Shaping a nanobody against the strand face of a HigB family toxin

The surface that the nanobody covers is built mainly from β-strands, bordered by loops and a short helical stretch near the C-terminus. It combines a patch of leucine, proline and tryptophan side chains with arginines and acidic residues. It belongs to a HigB family toxin of a type II toxin-antitoxin system from Pseudomonadota.

Target sequence: MKLIGRDKLKHGPQDVDRWLCAWCSEVAHAHWRRPEDVIEQFPNVRTRLGGDFLFPIGTSGYWLLLQVAFAQGIALILEMNNIDNHYGR

Starting nanobody: QLQLVESGGGLVQAGGSMRLSCAASGSVTTIESGWHRQAPGKQRELVAAIYGSLQKYDDSVKGRFTISRDNTKNTVYLQMNSLKVEDTAVYYCARLVISDGILEDYWGQGTQVTVSS

In silico complex, binder last:
Amino acid sequence: MKLIGRDKLKHGPQDVDRWLCAWCSEVAHAHWRRPEDVIEQFPNVRTRLGGDFLFPIGTSGYWLLLQVAFAQGIALILEMNNIDNHYGR
Amino acid sequence: QLQLVESGGGLVQAGGSMRLSCAASGSVTTIESGWHRQAPGKQRELVAAIYGSLQKYDDSVKGRFTISRDNTKNTVYLQMNSLKVEDTAVYYCARLVISDGILEDYWGQGTQVTVSS
């Protein structure tokens, strides 16, 4: 996949940064044609609206939102955030 | 434990408007607040969601529905305008929560929305 939007990635704890490094490499080498291919590679991913995928980042409480255009072979990072920015905490 | 309670559903004429509310009791870390709907004989579908600062809509409701939240009331809203008969469904609010890398869904009981022609 052509991975775009790496400027949306935030510095986190060392385990988050390590996870992101590995994740970026895996996505860049992936050949996703359909949503099931994403789920097979990342069993903890959640599918969302408009070809969006929500990834938990290990056990850190960080997460990222990826939009996948399967026909174009593009993976776009939309947002990265942590649990401290949510209400009810 | 998180509990979600929907309100605001009912009967409305086509072209009308309705606002759904989802009040949460309890405190959990929420990634996503969303509204789903299930029409008779159909699968439940996500129609609107808030992820942090982003708002996303299904194409069938874009420009007609608006999701919003009031953090001081721990409440999420769905403003539904220009309602159509095909919007008739049970509407569920949901929260997607992360704990130790595990994503969990919490659901309300649902509220019926019926749009008559």

Every structure and every effect on binding described here is computed, not measured. Residues are numbered sequentially along each chain, without an antibody scheme. Target residues are always identified as such, and all others belong to the nanobody, whose three binding loops are CDR1, CDR2 and CDR3. Each candidate is made from the best design so far and compared with it.

The first candidate carries Y51L in CDR2, and predicted affinity falls. In the starting design, Y51 lies against target R48, L54 and W63, whereas the leucine variant cannot be placed on the target with confidence. Leucine keeps hydrophobic character but gives up the flat ring and its hydroxyl, which suggests that this site asks for more than a greasy side chain.

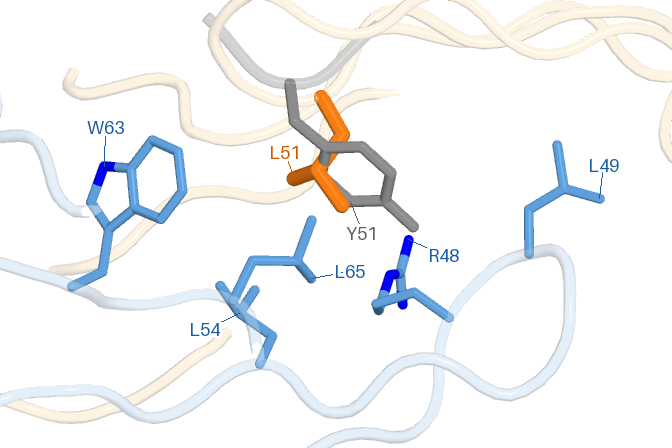
Y51L is shown with the old side chain in gray, the new one in orange, and target R48, L54 and W63 in blue. Here and below, any dashes link polar atoms that lie close in one sampled model; only those that persist from model to model count as bonds in the text.

The combination I31L+Y51H+G52A+G101A ranks far worse. I31 and Y51 originally share the hydrophobic surface of target L54 and W63, while G52 grazes target W63 and E79, and G101 skims target P56, G58 and T59. No reliable complex emerges for the variant. Disturbed packing and crowding at the glycines are both plausible, but their effects cannot be separated.

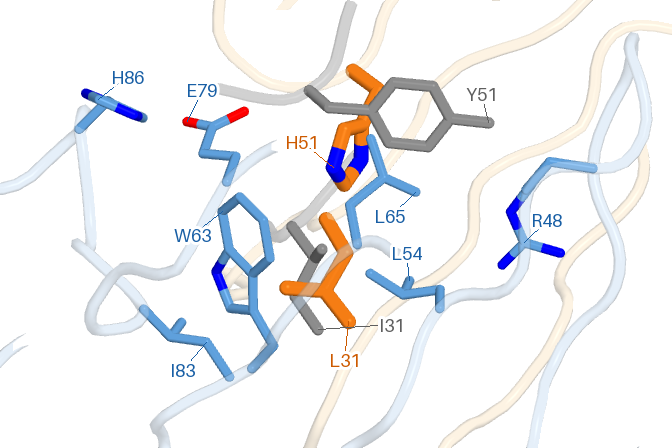
Y51H and I31L are shown beside target R48, L54, W63 and I83.

With S27D+S53N+L96V+G101N, the predicted effect is negative. Beforehand, S27 hydrogen-bonds to the backbone of target G88, and the other three residues make only marginal contact. The variant's binding geometry is uncertain, so the contacts do not identify the cause.

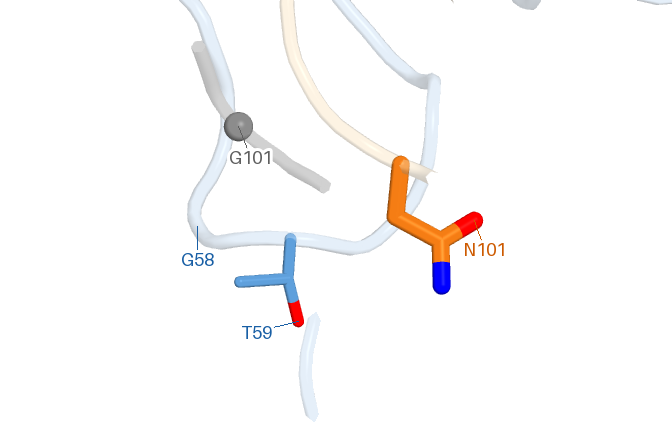
G101N is shown near target G58 and T59, with the variant laid onto the earlier design's pose.

Next comes T29N in CDR1, and predicted affinity rises sharply. Asparagine rests on target I83, just as threonine does. Elsewhere, nanobody L54 moves from target E79 to target L78, and E32 and Y51 stop packing against target R48. These changes do not readily explain so large a gain, although removing a β-branched residue may let the loop settle differently. T29N is carried forward.

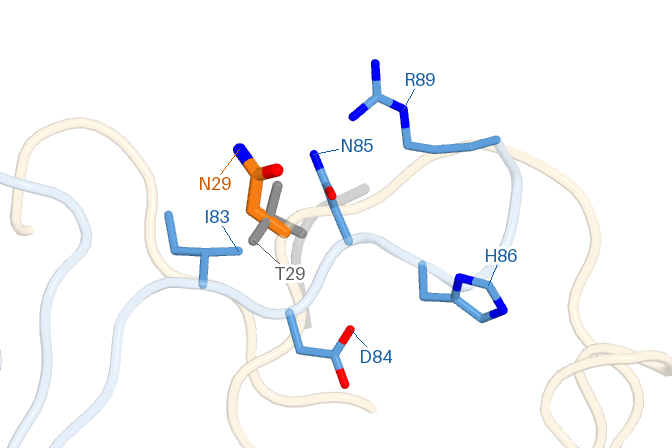
T29N is shown alongside target I83, D84, N85 and H86.

The set N29P+I31V+L54R+L103F is predicted to be tolerated, with no clear gain. P29 stays on target I83, and the shorter V31 keeps target W63 but loses target L54. R54 adds a salt bridge to target D52 and packing on target L65, while F103 extends its predecessor's contacts to target L54, F55 and W63. The added contacts bring no evident advantage, and the T29N design remains the best so far.

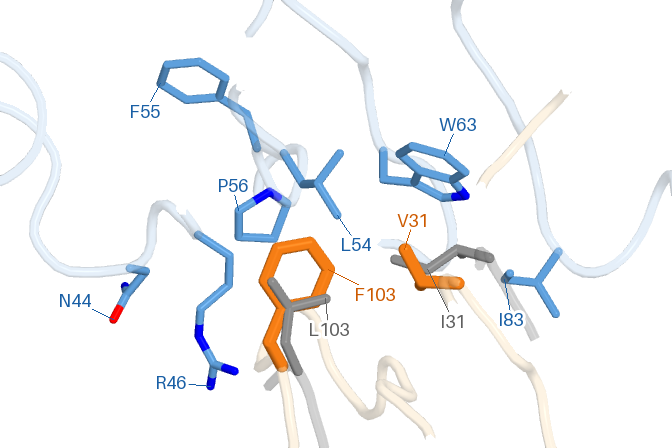
L103F and I31V are shown with target R46, L54, F55, P56 and W63.

On its own, L96R in CDR3 is expected to hurt badly. L96 sits against target L54 in the best design so far, and the arginine variant has no dependable placement. A long cationic side chain probably fits poorly on a hydrophobic spot flanked by target R46 and R48.

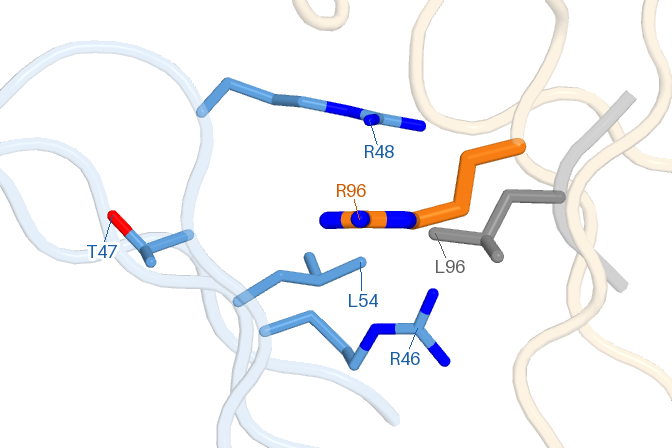
L96R is shown among target R46, T47, R48 and L54.

The candidate bearing N29S ranks worse. Serine preserves the packing on target I83 and even adds a hydrogen bond to that residue's backbone. The contacts therefore leave the decline unexplained, and they show that an extra modelled hydrogen bond need not improve a design.

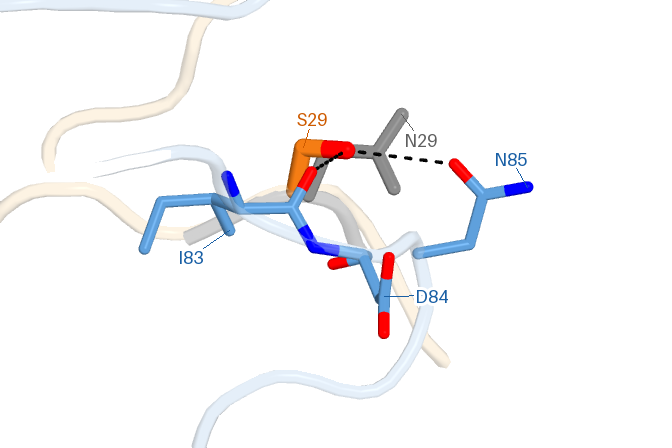
N29S is shown next to target I83, D84 and N85.

Predicted affinity falls steeply with L54Y+K56M+L96E+G101Y. The mutations replace the leucines that touch target L78 and L54, remove the charge that K56 pairs with target D52, and put a ring in place of a glycine. No trustworthy complex results. A lost salt bridge and a carboxylate on a hydrophobic surface are both likely costs, though neither is tested alone.

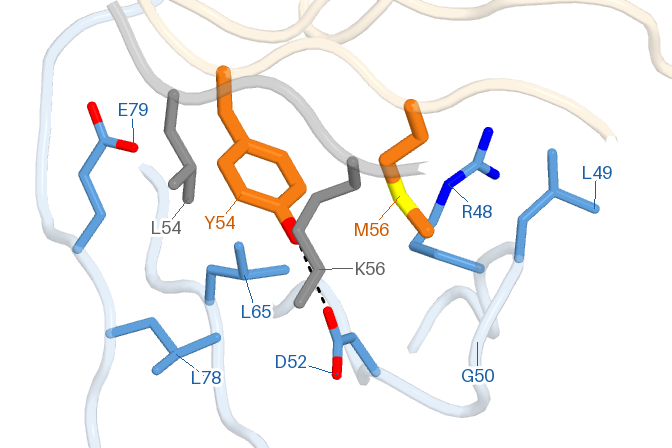
K56M and L54Y are shown with target L49, D52, L78 and E79.

The combination N29P+I31V+L54R+I98L is predicted to be advantageous. P29 touches target Y87 as well as I83, V31 retains target W63, and R54 keeps the contact with target L78 while forming a salt bridge to target E79. In CDR3, L98 trades target P56 for W63 and still meets target G61 and I83. E32 and Y51 regain their packing on target R48, and Y51 hydrogen-bonds to target D52.

Arginine seems suited to a site where a leucine adjoins an acid, since it offers both an aliphatic stem and a positive tip. However, the first three mutations bring no gain in the earlier candidate with L103F, so the difference lies in adding I98L or keeping L103. All four mutations are carried forward.

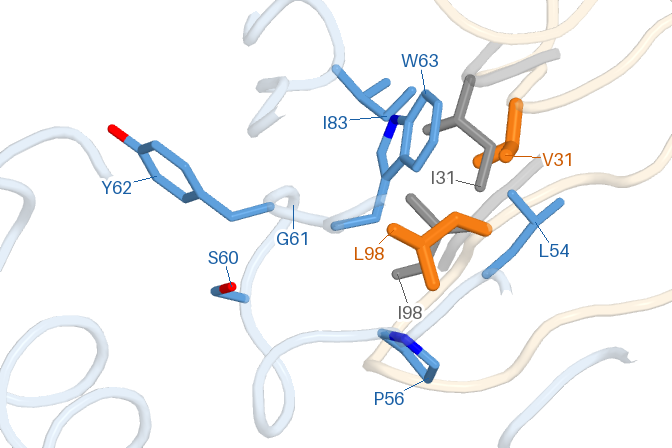
I98L and I31V are shown against target P56, G61, W63 and I83.

For T30I+G52D+G101L+D105I, the predicted effect is strongly negative. T30 and both glycines only brush the target, but D105 forms a salt bridge with target R46 that isoleucine cannot make. The variant cannot be positioned reliably. Losing that bridge may contribute, as may placing an acid near target E79.

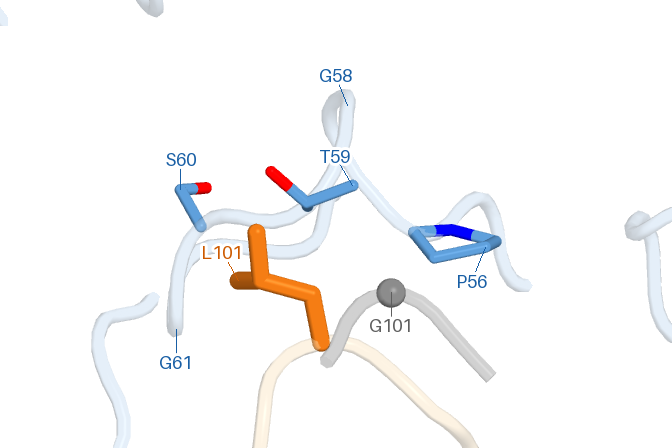
G101L is shown by target P56, G58, T59 and S60, with the variant superimposed on the earlier design's pose.

With P29Y alone, predicted affinity falls. Tyrosine keeps target I83 and loses target Y87, reaching instead to target W63, N82 and R89, with hydrogen bonds to the tryptophan and the asparagine's backbone. R54 also switches from target E79 to D52. The compact, rigid proline may serve the loop better than these additional contacts do.

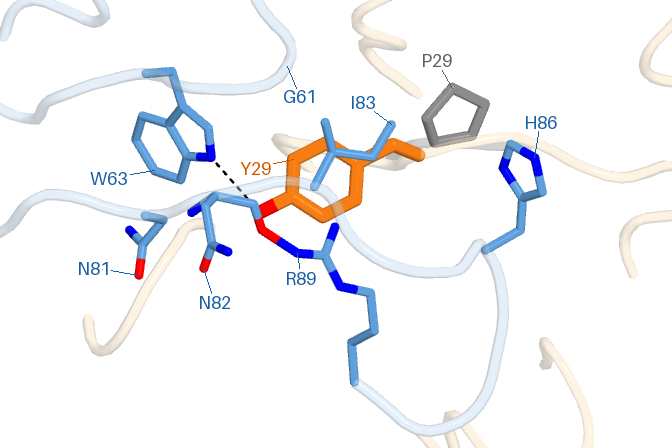
P29Y is shown with target W63, N82, I83 and R89.

The candidate P29F+V31N+E32D+L103N ranks far worse. F29 makes only glancing contact where proline rests on target I83 and Y87. D32 preserves the salt bridge to target R48, but polar asparagines now lie on target W63 and P56 in place of aliphatic residues. Y51 also loses target L54, and K56 its bridge to target D52. Poorer coverage of the hydrophobic patch is one reasonable interpretation.

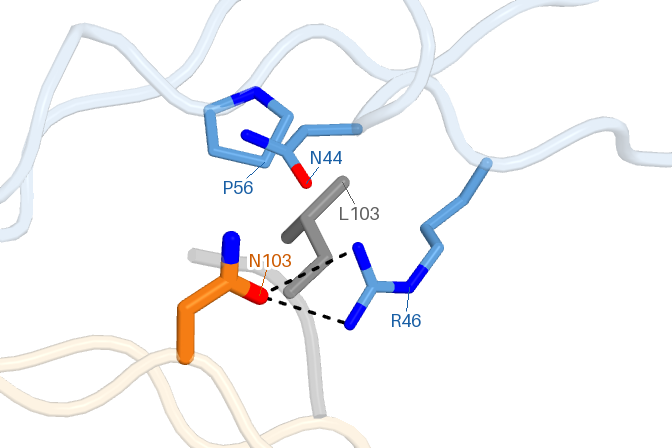
L103N is shown near target N44, R46 and P56, with the old binder laid onto the new pose.

Together, P29G+Y51F+L103F+E104V are predicted to be severely damaging. The nanobody shifts on the target, G29 scarcely reaches target I83, and V104 has no stable partner. Lacking the hydroxyl, F51 loses the hydrogen bond to target D52 and retains only target L65. F103 spreads over the hydrophobic patch, yet S53 loses a hydrogen bond and R54 its salt bridge to target E79. CDR2 appears to loosen, though no single mutation can be blamed.

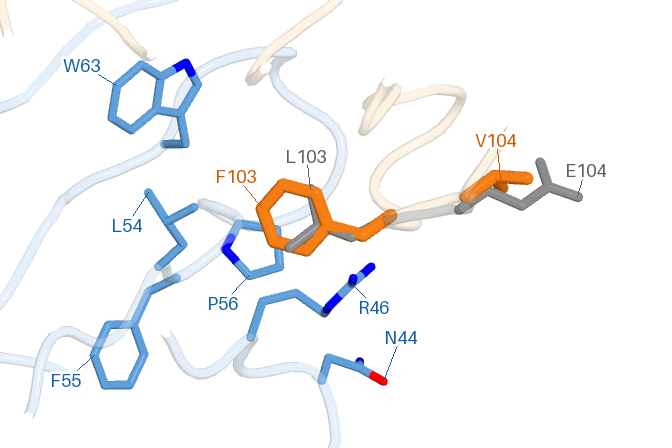
L103F and E104V are shown beside target R46, L54, F55 and P56.

The mutations T30V+E32R+Y51D+D58F are expected to hurt greatly. Reversing the charge at position 32 turns a salt bridge with target R48 into a close approach of two positive groups. D51 keeps only faint contacts where tyrosine is well packed, and the binding orientation changes. Positions 30 and 58 contribute little contact before or after, which makes the other two the likelier causes.

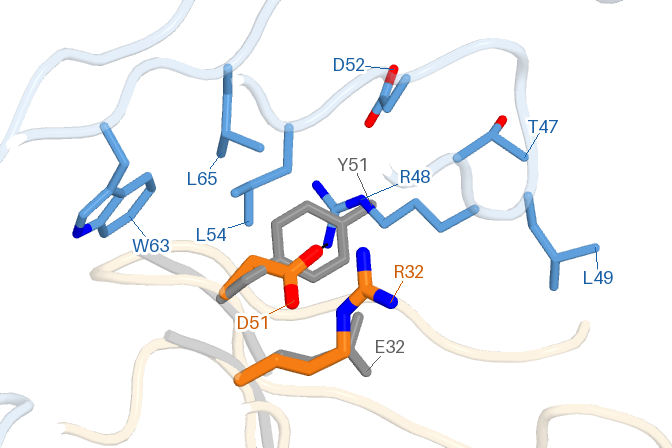
Y51D and E32R are shown with target R48, D52, L54 and L65.

With S27G+P29Q+G52H+G101F, predicted affinity falls a long way. The mutations remove the serine that now hydrogen-bonds to target H86 and the proline on target I83 and Y87, and they replace two glycines with rings. The resulting complex is too uncertain to interpret, although a lack of room at the glycines would fit the outcome.

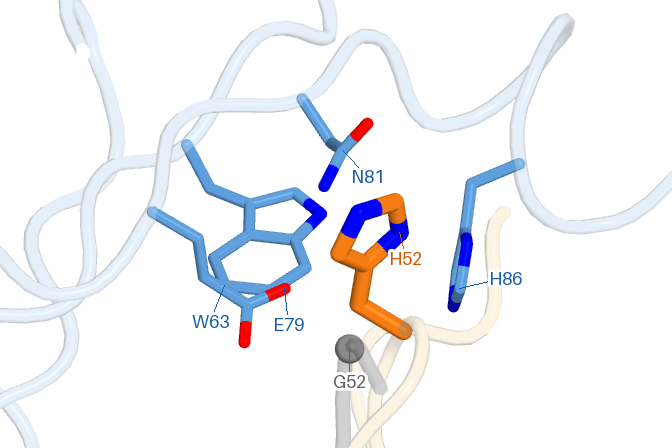
G52H is shown among target W63, E79, N81 and H86.

The set Y51R+K56S+L96E+G101N ranks much worse. It replaces both Y51 and K56, the polar partners of target D52, along with L96, which now leans on target R46. No convincing arrangement is found. Although R51 and E96 might seem to complement nearby target charges, any such attraction apparently fails to offset what is lost.

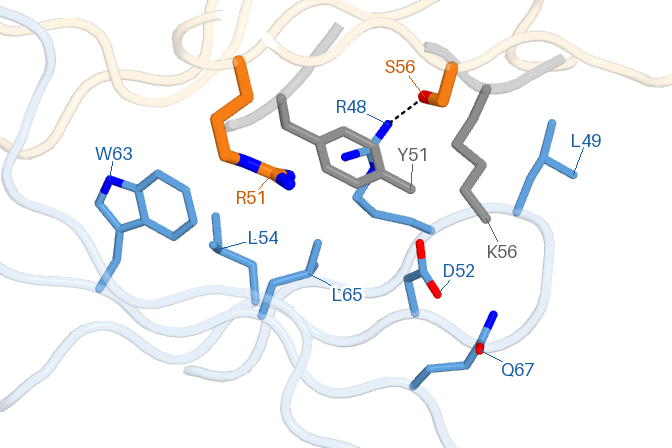
Y51R and K56S are shown near target R48, L49, D52 and L54.

Introduced alone, L103F leaves predicted affinity essentially unchanged. Phenylalanine retains the backbone hydrogen bond to target R46 and the packing on target R46 and P56, and adds target L54 and F55. Meanwhile, P29 loses target Y87, K56 loses target L49, and R54 exchanges target E79 for D52. The mutation is not kept. Because this candidate differs from the earlier N29P+I31V+L54R+L103F only by I98L, it indirectly points to L98 as a source of the previous gain.

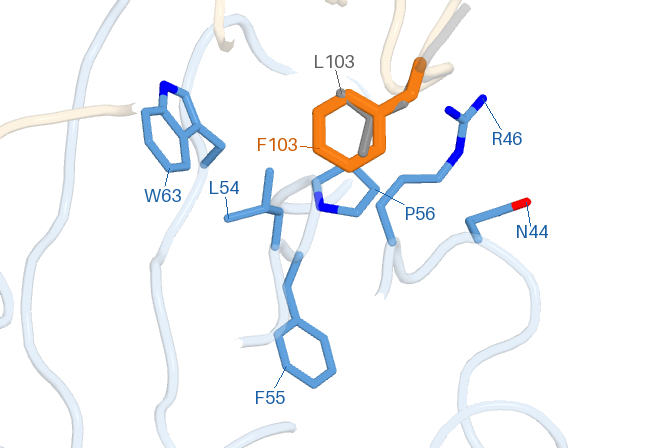
L103F is shown against target R46, L54, F55 and P56.

The candidate S33D+S53D+K56N+L103F ranks about level with the best design so far and is not adopted. Position 33 has no persistent contact in either form. D53 keeps a backbone hydrogen bond to target E79 despite their like charges, and F103 again broadens its packing. N56 gives up the salt bridge to target D52 but hydrogen-bonds to the backbone of target L49, while R54 moves over to target D52, perhaps compensating.

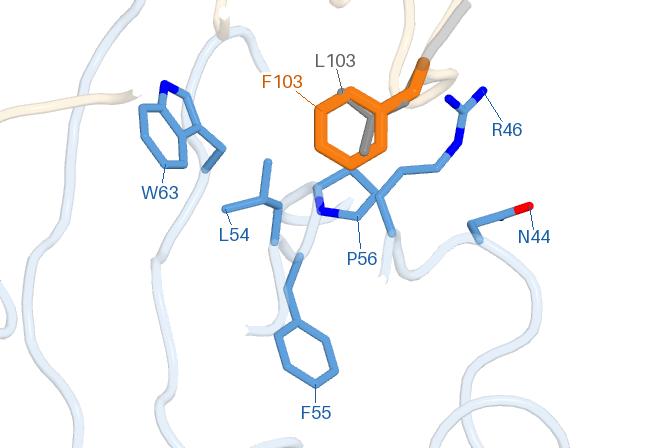
L103F is shown with target N44, R46, P56 and W63.

The best design overall is thus the one obtained with N29P+I31V+L54R+I98L. It differs from the start by T29P+I31V+L54R+I98L, ranks far better than the start, and has a confidently predicted interface.

Final sequence: QLQLVESGGGLVQAGGSMRLSCAASGSVPTVESGWHRQAPGKQRELVAAIYGSRQKYDDSVKGRFTISRDNTKNTVYLQMNSLKVEDTAVYYCARLVLSDGILEDYWGQGTQVTVSS

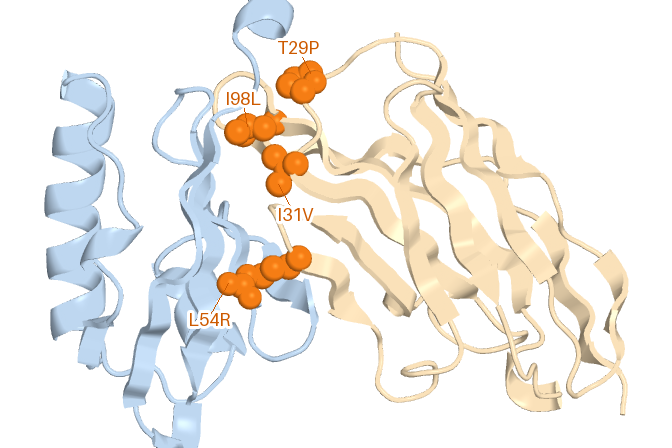
The whole final complex is shown with the target in pale blue, the binder in pale orange, and the side chains that differ from the start as orange spheres.

The predictions favor a binder that covers the target's hydrophobic surface with nonpolar side chains and pairs the charges around it. V31 and L98 meet target W63, P29 and L98 meet target I83, and framework L46 covers target L49. At position 103, leucine and phenylalanine serve about equally over target P56. Position 51 favors tyrosine, whose ring packs among target R48, L54 and L65 while it hydrogen-bonds to target D52. At position 29, asparagine outranks threonine and serine, and proline outranks tyrosine, so loop shape may matter more there than added contacts.

Around this core, the favored design sets the acids E32 and D105 against target R48 and R46, and the bases R54 and K56 against target E79 and D52, although K56 is replaceable in at least one combination. The predictions argue most directly against leucine at position 51 and arginine at position 96. Evidence from combined mutations also discourages other replacements at those two sites, a positive charge at 32, loss of the acid at 105, and polar residues at 31 and 103. G52 and G101 are best left as glycines, since every candidate that alters either ranks worse, though neither is ever changed alone.